# Side-chain substitutions in a nanobody against the toxin RelE

The starting design was a 119-residue nanobody modelled against a largely helical face of RelE, an addiction module toxin from Pseudomonadota.

Target sequence: MLCVLDCWSGCVQLKIEWSETALQNLDEIIGYIFEANPTAALSMIDLVKDAAQNLAAMPYLGRIGRCSGTRELIVHPNYIIVYKVNIYSIVIVNVLHTRQLYPTI

Starting nanobody: QLQLVESGGGLVQPGGSLRLSCEASGFTFGISYMYWYRQAPGKQRELVAFILILRTTEYADSVKGRFTISRDNAKNTVYLQMNSLRPEDTAIYYCVTRPMEAPDNFRYWGKGTPVTVSS

Here is the predicted structure of the unmutated complex.
């Protein structure tokens, strides 16, 4: 349970923090989609934000990530969120195209 | 409380220029997507311009090369510089935001500022 115990009116949700790298990559992804399909680009912003907010309540929803100490949440067939779970926060460390996470053999 | 206040609209002749401003408050401006939409009489609202968190800009095809969106994070303000205005640019222009820290996926709208391009 990730809620702080003895919250007199409820649980404190984890704070979602965005790294500069994640924001840079998200901006690049959105800009790329926008050239072909502006509606899809705006929808992708909503998709990524909604997925990140779900981690505040369900921090272990994503699979264990390739990099030590990270997890990965698939938010679209082509895109994932890479994140870390801290005691009081979720840090979104990257947003990547799924082919960028090619596993090593 | 989240607020968006547009200004700078008005009447202008074809070929003229206007600069719209939108002052924002009640959210963390520096990590918010900012948009300009417009709605002409009898038409649906349409995206005009969009500025990403790290200031990459995107435009509707109909305004590319004529309109420029920019932001000043120190003043919590987004701008739309509109050049070479045409009668078809006549619309109410809305400032819109999508704050990353908000727990919902709603886009938040200003009240709009009217722009009329007419000789």
């Amino acid at each position: 349970m990730l809620c702080v115990l003895d919250c007199w009116s409820g649980c404190v949700q984890l704070k979602i923090e965005w790294s500069e790298t994640a924001l840079q990559n998200l901006d690049e992804i959105i800009g790329y989609i926008f050239e072909a399909n502006p509606t899809a680009a705006l929808s992708m912003i909503d998709l990524v934000k909604d997925a990140a907010q779900n981690l505040a309540a369900m921090p272990y929803l994503g699979r264990i990530g390739r990099c030590s100490g990270t997890r990965e949440l698939i938010v679209h067939p082509n895109y994932i969120i890479v994140y870390k779970v801290n005691i009081y926060s979720i840090v979104i460390v990257n947003v990547l195209h799924t082919r960028q996470l090619y596993p090593t053999i | 409380q989240l607020q968006l206040v547009e200004s700078g609209g008005g009447l202008v002749q074809p070929g003229g220029s206007l600069r719209l401003s939108c002052e924002a408050s009640g959210f963390t401006f520096g990590i918010s997507y900012m948009y300009w939409y417009r709605q002409a009489p009898g038409k649906q609202r349409e995206l005009v311009a969009f500025i990403l968190i790290l200031r990459t800009t995107e435009y509707a095809d109909s305004v590319k090369g004529r309109f420029t969106i920019s932001r000043d994070n120190a003043k919590n303000t987004v701008y739309l510089q509109m050049n070479s205005l045409r009668p078809e640019d006549t619309a109410i222009y809305y400032c819109v935001t999508r704050p990353m820290e908000a727990p919902d996926n709603f886009r938040y709208w200003g009240k709009g500022t009217p722009v009329t391009v007419s000789s």

Numbering runs sequentially along each chain, without an antibody scheme. In the binder's CDR2, Phe50 rested on target Ile30, Phe34, Leu42 and Ile45, while the backbone hydrogen-bonded to target Asp27. CDR1 shared the same hydrophobic patch, and CDR3 reached target Trp18, Asp46 and Lys49.

All structures and binding effects were computed predictions, not measurements. Each mutant was made from the best design so far, called the template.

## 1. Met100Glu and Asn105Tyr

Binder Met100 lay against target Trp18 and Lys49, while Asn105 grazed target Lys49 and Asp50. Put simply, the pair made the binder stick less tightly in the prediction. No reliable pose emerged, though a carboxylate may suit the site beside Trp18 poorly.

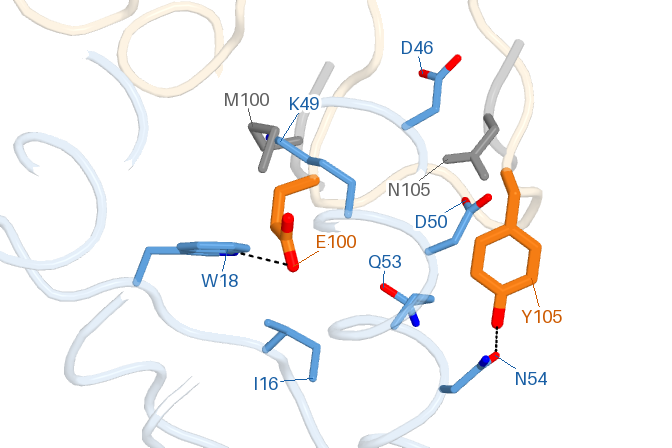
Met100Glu and Asn105Tyr near target Trp18, Lys49 and Asp50, with old side chains gray, new ones orange and target residues blue. Here and below, any dashes link polar atoms that lie close in one sampled model; the text follows the consensus of the predictions, so the two can differ.

## 2. Ala102Tyr

Binder Ala102 made a backbone hydrogen bond to target Lys49. Against the template, tyrosine was predicted to leave binding about unchanged. The bond persisted, presumably because it needed no particular side chain, although binder Arg98 lost contact with Lys49.

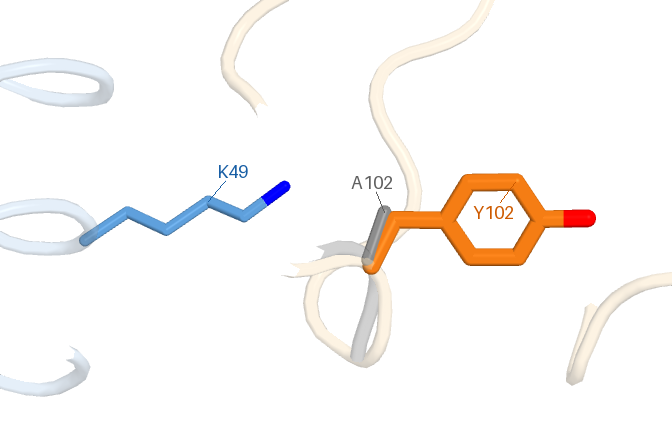
Ala102Tyr beside target Lys49.

## 3. Leu52Val

Binder Leu52 touched target Asp27 and Ile30. All told, the valine mutant was expected to bind much as before. The shorter side chain reached only Asp27, suggesting that the Ile30 contact was dispensable.

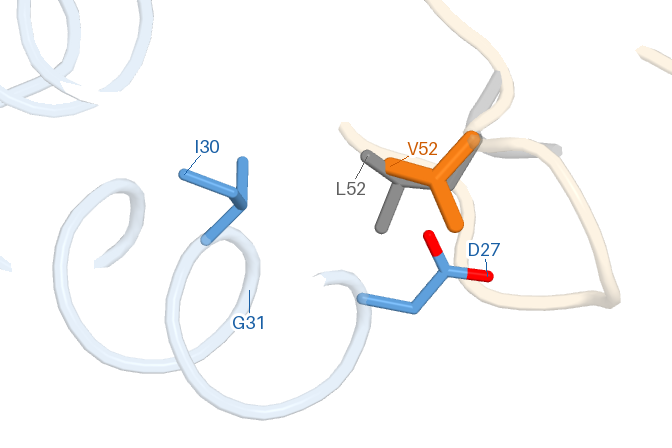
Leu52Val with target Asp27, Ile30 and Gly31.

## 4. Tyr33Arg and Met100Ile

Binder Tyr33 rested on target Ile45, and Met100 on target Trp18 and Lys49. Compared with the template, these substitutions were predicted to reduce affinity. The binder could not be placed with confidence. A charge beside Ile45 or branching near the backbone at position 100 might have been responsible.

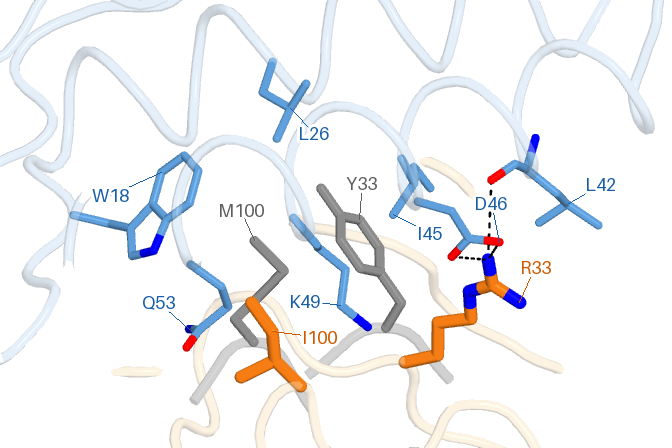
Tyr33Arg and Met100Ile near target Trp18, Ile45 and Lys49.

## 5. Tyr33Phe

This substitution removed the hydroxyl from the binder ring lying on target Ile45. In short, the modelled binder held about as tightly as before. Phe33 touched target Leu26 and Ile45, so the ring alone appeared sufficient.

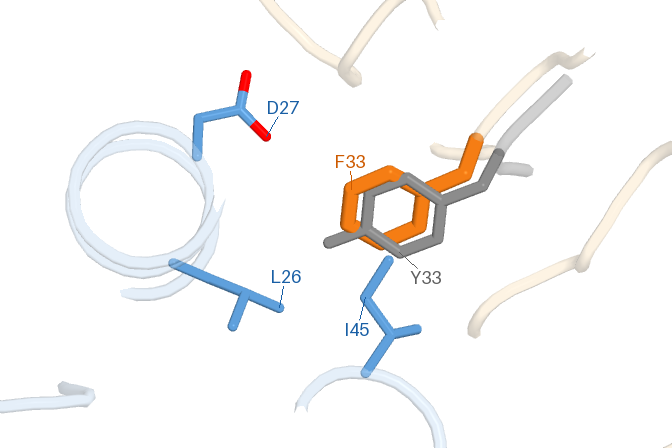
Tyr33Phe with target Leu26, Asp27 and Ile45.

## 6. Tyr35His and Glu58Gln

Binder Tyr35 contacted target Leu42, while Glu58 lay on target Phe34, near the like-charged Glu35. The pair was predicted to give a binder comparable to the template. Gln58 kept Phe34 without the repulsion, but His35 only brushed Leu42, and binder Ala102 lost its bond to target Lys49. Gains and losses may have cancelled.

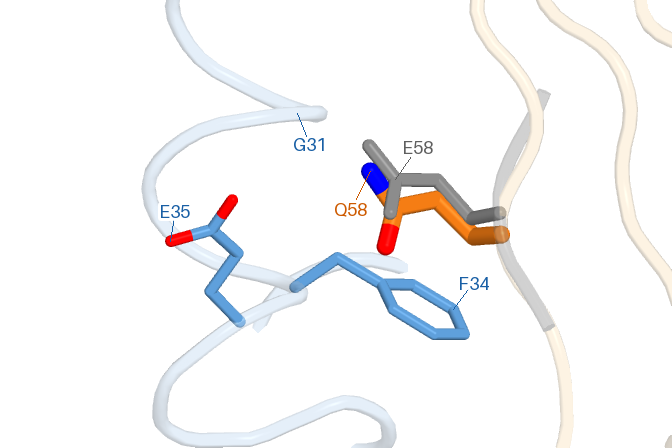
Glu58Gln beside target Gly31, Phe34 and Glu35.

## 7. Ile31Thr and Glu58Phe

Binder Ile31 had no steady partner, whereas Glu58 sat by target Phe34 and Glu35. All told, this mutant was computed to bind more strongly, and it became the template. Phe58 covered target Gly31 and Phe34, while Thr31 grazed target Leu23. Glycine leaves room on a helix surface for a ring, which may explain the gain, although neither substitution was tested alone.

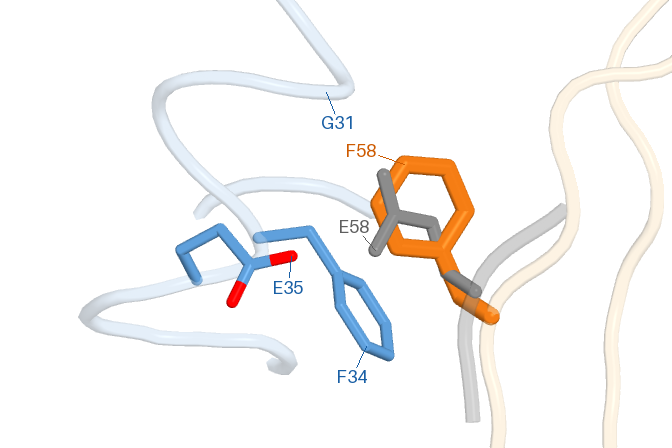
Glu58Phe beside target Gly31, Phe34 and Glu35.

## 8. Phe58Met and Met100Thr

Binder Phe58 lay over target Gly31 and Phe34, and Met100 against target Trp18 and Lys49. Relative to the new template, the pair was predicted to reduce affinity sharply. No dependable pose was found, perhaps because two hydrophobic contacts were weakened at once.

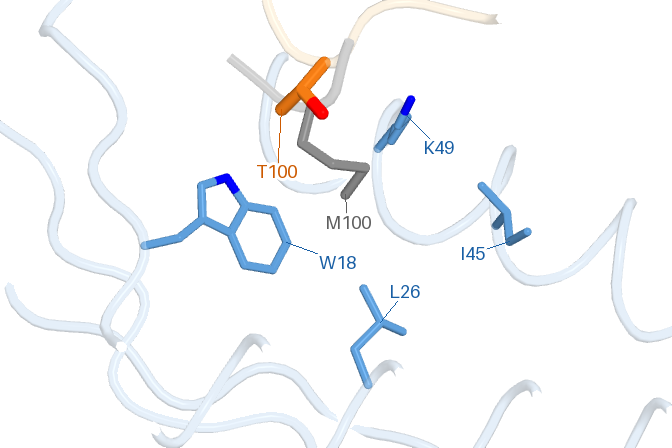
Met100Thr among target Trp18, Leu26, Ile45 and Lys49.

## 9. Tyr33Leu

In this template, binder Tyr33 touched target Ile45 and hydrogen-bonded to Asp27. Put simply, leucine loosened the predicted grip. Leu33 kept Ile45 but lacked the bond, and binder Leu47 lost target Phe34. Since phenylalanine had been tolerated, the missing ring probably mattered more than the hydroxyl.

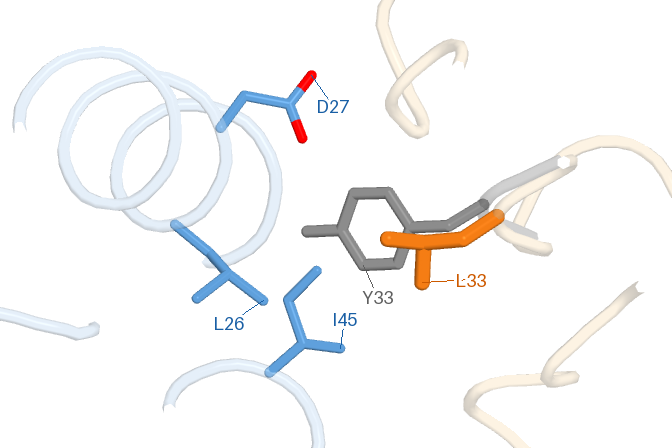
Tyr33Leu with target Leu26, Asp27 and Ile45.

## 10. Asn105Arg

Binder Asn105 made only glancing contact with target Lys49 and Asp50. Against the template, arginine was predicted to leave binding essentially unchanged. Arg105 formed a salt bridge with Asp50, while binder Ala102 lost a backbone bond to target Gln53, possibly offsetting any benefit.

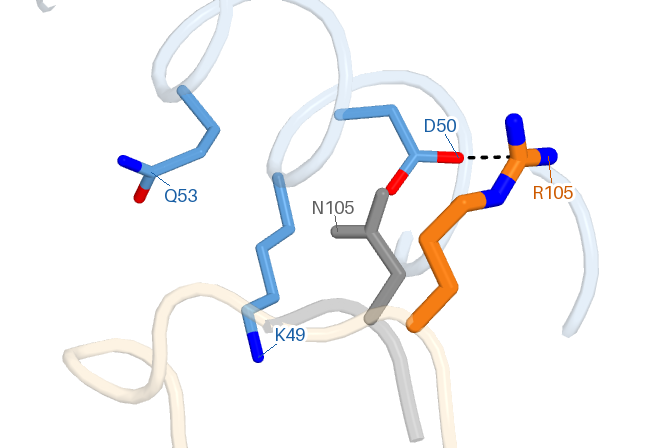
Asn105Arg near target Lys49, Asp50 and Gln53.

## 11. Arg98Ser and Met100Leu

Binder Arg98 formed a salt bridge with target Asp46 but lay against the positive Lys49; Met100 touched target Trp18 and Lys49. Overall, the mutant was expected to bind more strongly and was carried forward. Ser98 hydrogen-bonded to Lys49, and Leu100 nestled against target Trp18 and Leu26. Relief of repulsion, better hydrophobic packing or both may have outweighed the lost bridge.

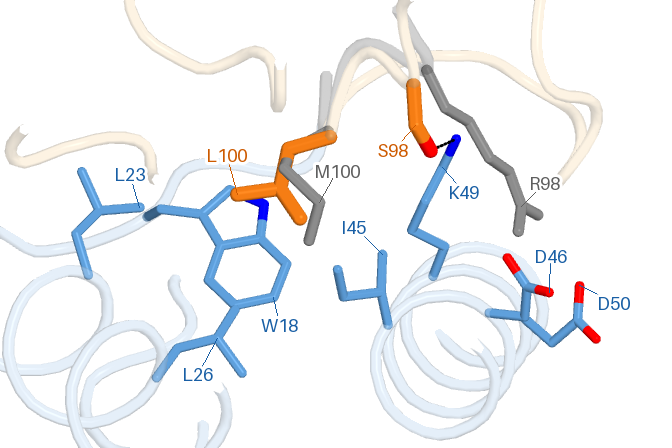
Arg98Ser and Met100Leu with target Trp18, Leu26, Asp46 and Lys49.

## 12. Tyr33Lys and Phe58Tyr

Binder Tyr33 contacted target Ile45, and Phe58 spanned target Gly31, Phe34 and Glu35. Compared with the template, the pair was predicted to reduce affinity greatly. The pose was uncertain. As with arginine, a charge at position 33 may have suited the hydrophobic patch poorly, but the added hydroxyl at 58 could also have contributed.

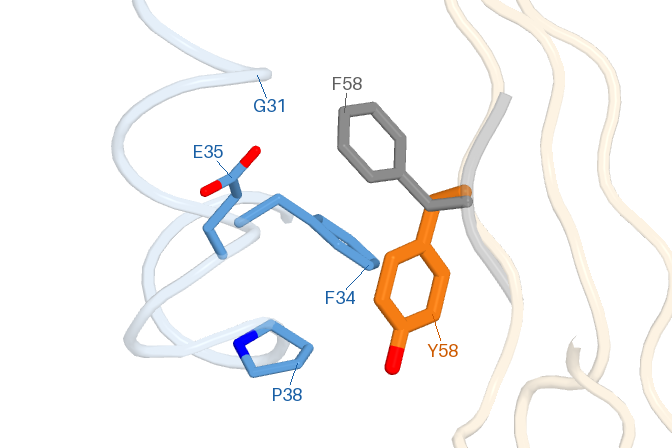
Phe58Tyr near target Gly31, Phe34, Glu35 and Pro38.

## 13. Arg107Asn

Binder Arg107 formed a salt bridge with target Asp46 and hydrogen-bonded to the backbone of target Leu42. In short, asparagine made the modelled binder stick more tightly, and it entered the template. Asn107 scarcely reached target Asp46 and Lys49, so local contacts did not explain the gain. The benefit may have been indirect: some contacts elsewhere lapsed, but binder Tyr33 engaged target Leu26 and Asp27, and binder Glu101 met target Trp18.

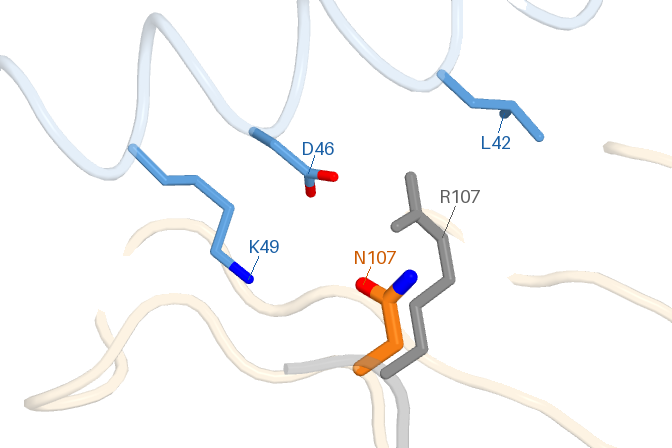
Arg107Asn with target Leu42, Asp46 and Lys49.

## 14. Leu52Phe and Asn107His

Binder Leu52 now touched only target Asp27, and Asn107 skimmed target Asp46 and Lys49. Against the template, the pair was predicted to give a far poorer binder. Phe52 reached target Asp27, Ile30, Gly31 and Phe34, while His107 grazed Asp46. Binder Phe58 lost Gly31, suggesting that the new ring crowded it, though histidine's share was unknown.

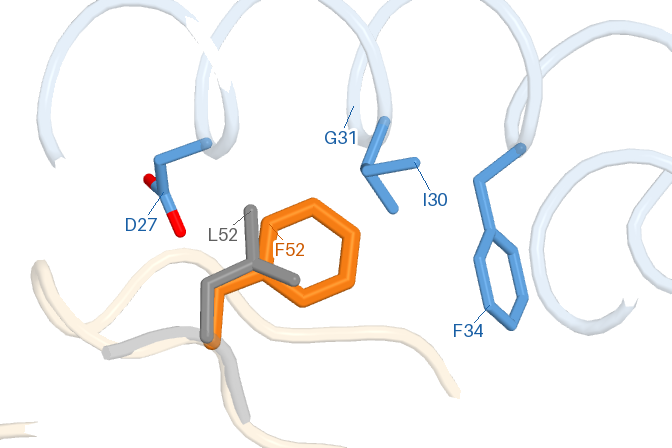
Leu52Phe among target Asp27, Ile30, Gly31 and Phe34.

## 15. Ile53Lys and Asn105Tyr

Binder Ile53 made a backbone bond to target Asp27, and Asn105 leaned on target Lys49. All told, the mutant was computed to bind much more weakly. Lys53 touched target Leu23 but lacked the bond, and Tyr105 spread over target Lys49, Asp50 and Gln53. Binder Phe106 also lost a backbone bond to Lys49. The added packing apparently could not replace these bonds.

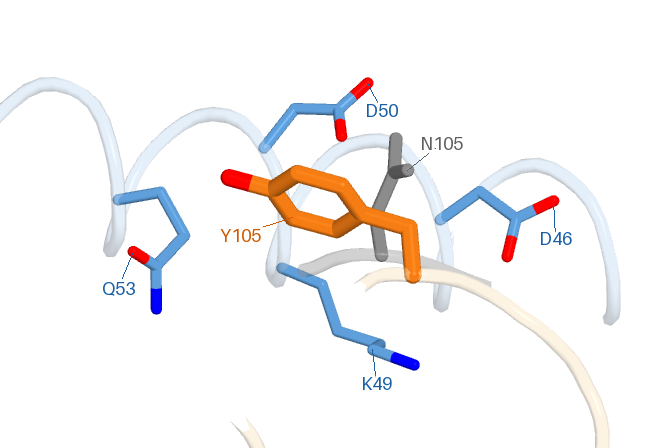
Asn105Tyr near target Lys49, Asp50 and Gln53.

## 16. Ile53Phe and Leu54Asp

Both binder residues made backbone bonds to target Asp27, and Leu54 also rested against target Gln24 and Asp27. Relative to the template, the pair was predicted to lower affinity greatly. Both bonds survived and Phe53 touched target Leu23 and Asp27, but binder Phe50 lost target Leu42. Asp54 placed a negative charge beside Asp27, making repulsion a plausible cause.

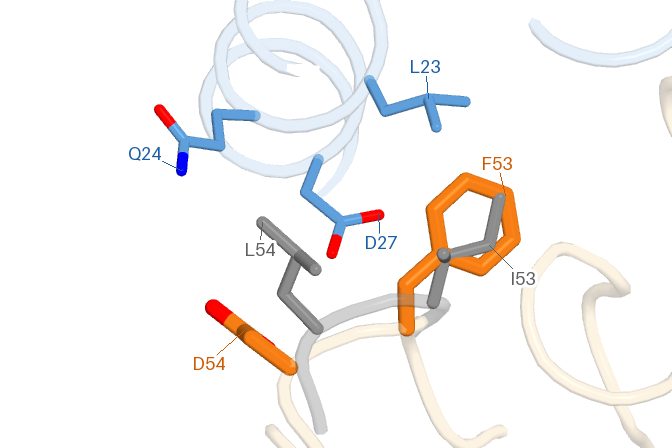
Ile53Phe and Leu54Asp with target Leu23, Gln24 and Asp27.

## 17. Ala102Gly

Binder Ala102 made a backbone bond to target Gln53. Put simply, glycine tightened predicted binding, and it was retained. The same bond remained, leaving the gain unexplained by contacts; glycine may have let the loop adopt a less strained shape.

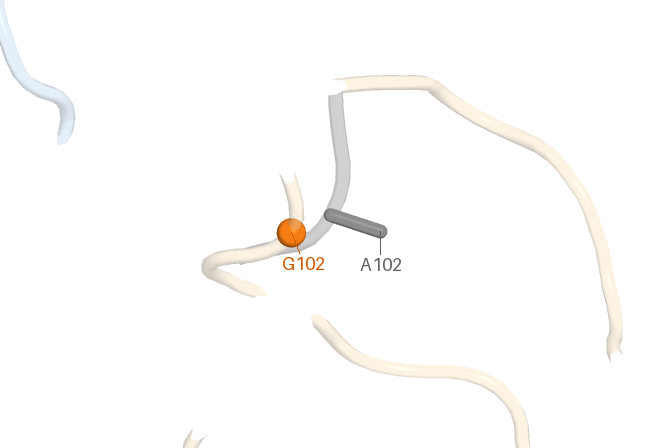
Ala102Gly, with no target residue near enough to be drawn.

## What RelE wants from a binder

Mutant 17 was the best design, predicted to bind far better than the start, with a confidently modelled interface. It carried Ile31Thr, Glu58Phe, Arg98Ser, Met100Leu, Ala102Gly and Arg107Asn.

Final nanobody: QLQLVESGGGLVQPGGSLRLSCEASGFTFGTSYMYWYRQAPGKQRELVAFILILRTTFYADSVKGRFTISRDNAKNTVYLQMNSLRPEDTAIYYCVTSPLEGPDNFNYWGKGTPVTVSS

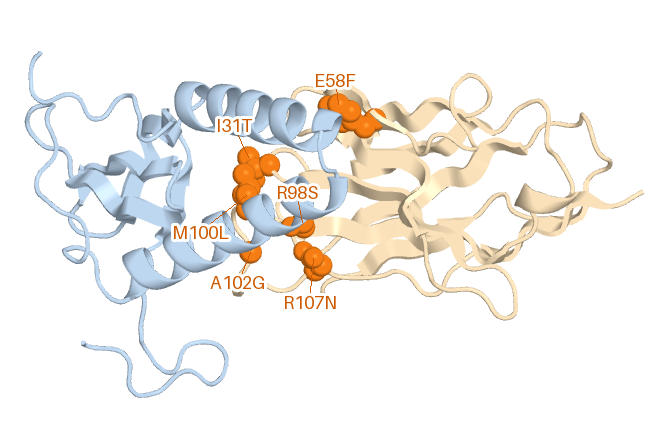
The final complex, with the target pale blue, the binder pale orange and side chains that differ from the start as orange spheres.

The predictions favored aromatic rings at binder positions 33 and 58, alongside the unvaried Phe50, over the target's hydrophobic helical surface, and leucine at 100 against target Trp18 and Leu26. Backbone hydrogen bonds tied CDR2 to target Asp27 and CDR3 to target Lys49 and Gln53. Small, neutral polar residues at binder positions 98 and 107 featured in better designs than salt-bridging arginines did, and glycine was preferred at 102.

The predictions disfavored leucine at binder position 33. On the weaker evidence of paired substitutions, they also argued against positive charge at 33 or 53, negative charge at 54 or 100, β-branching at 100 and a bulky ring at 52. Added contacts alone did not ensure stronger predicted binding.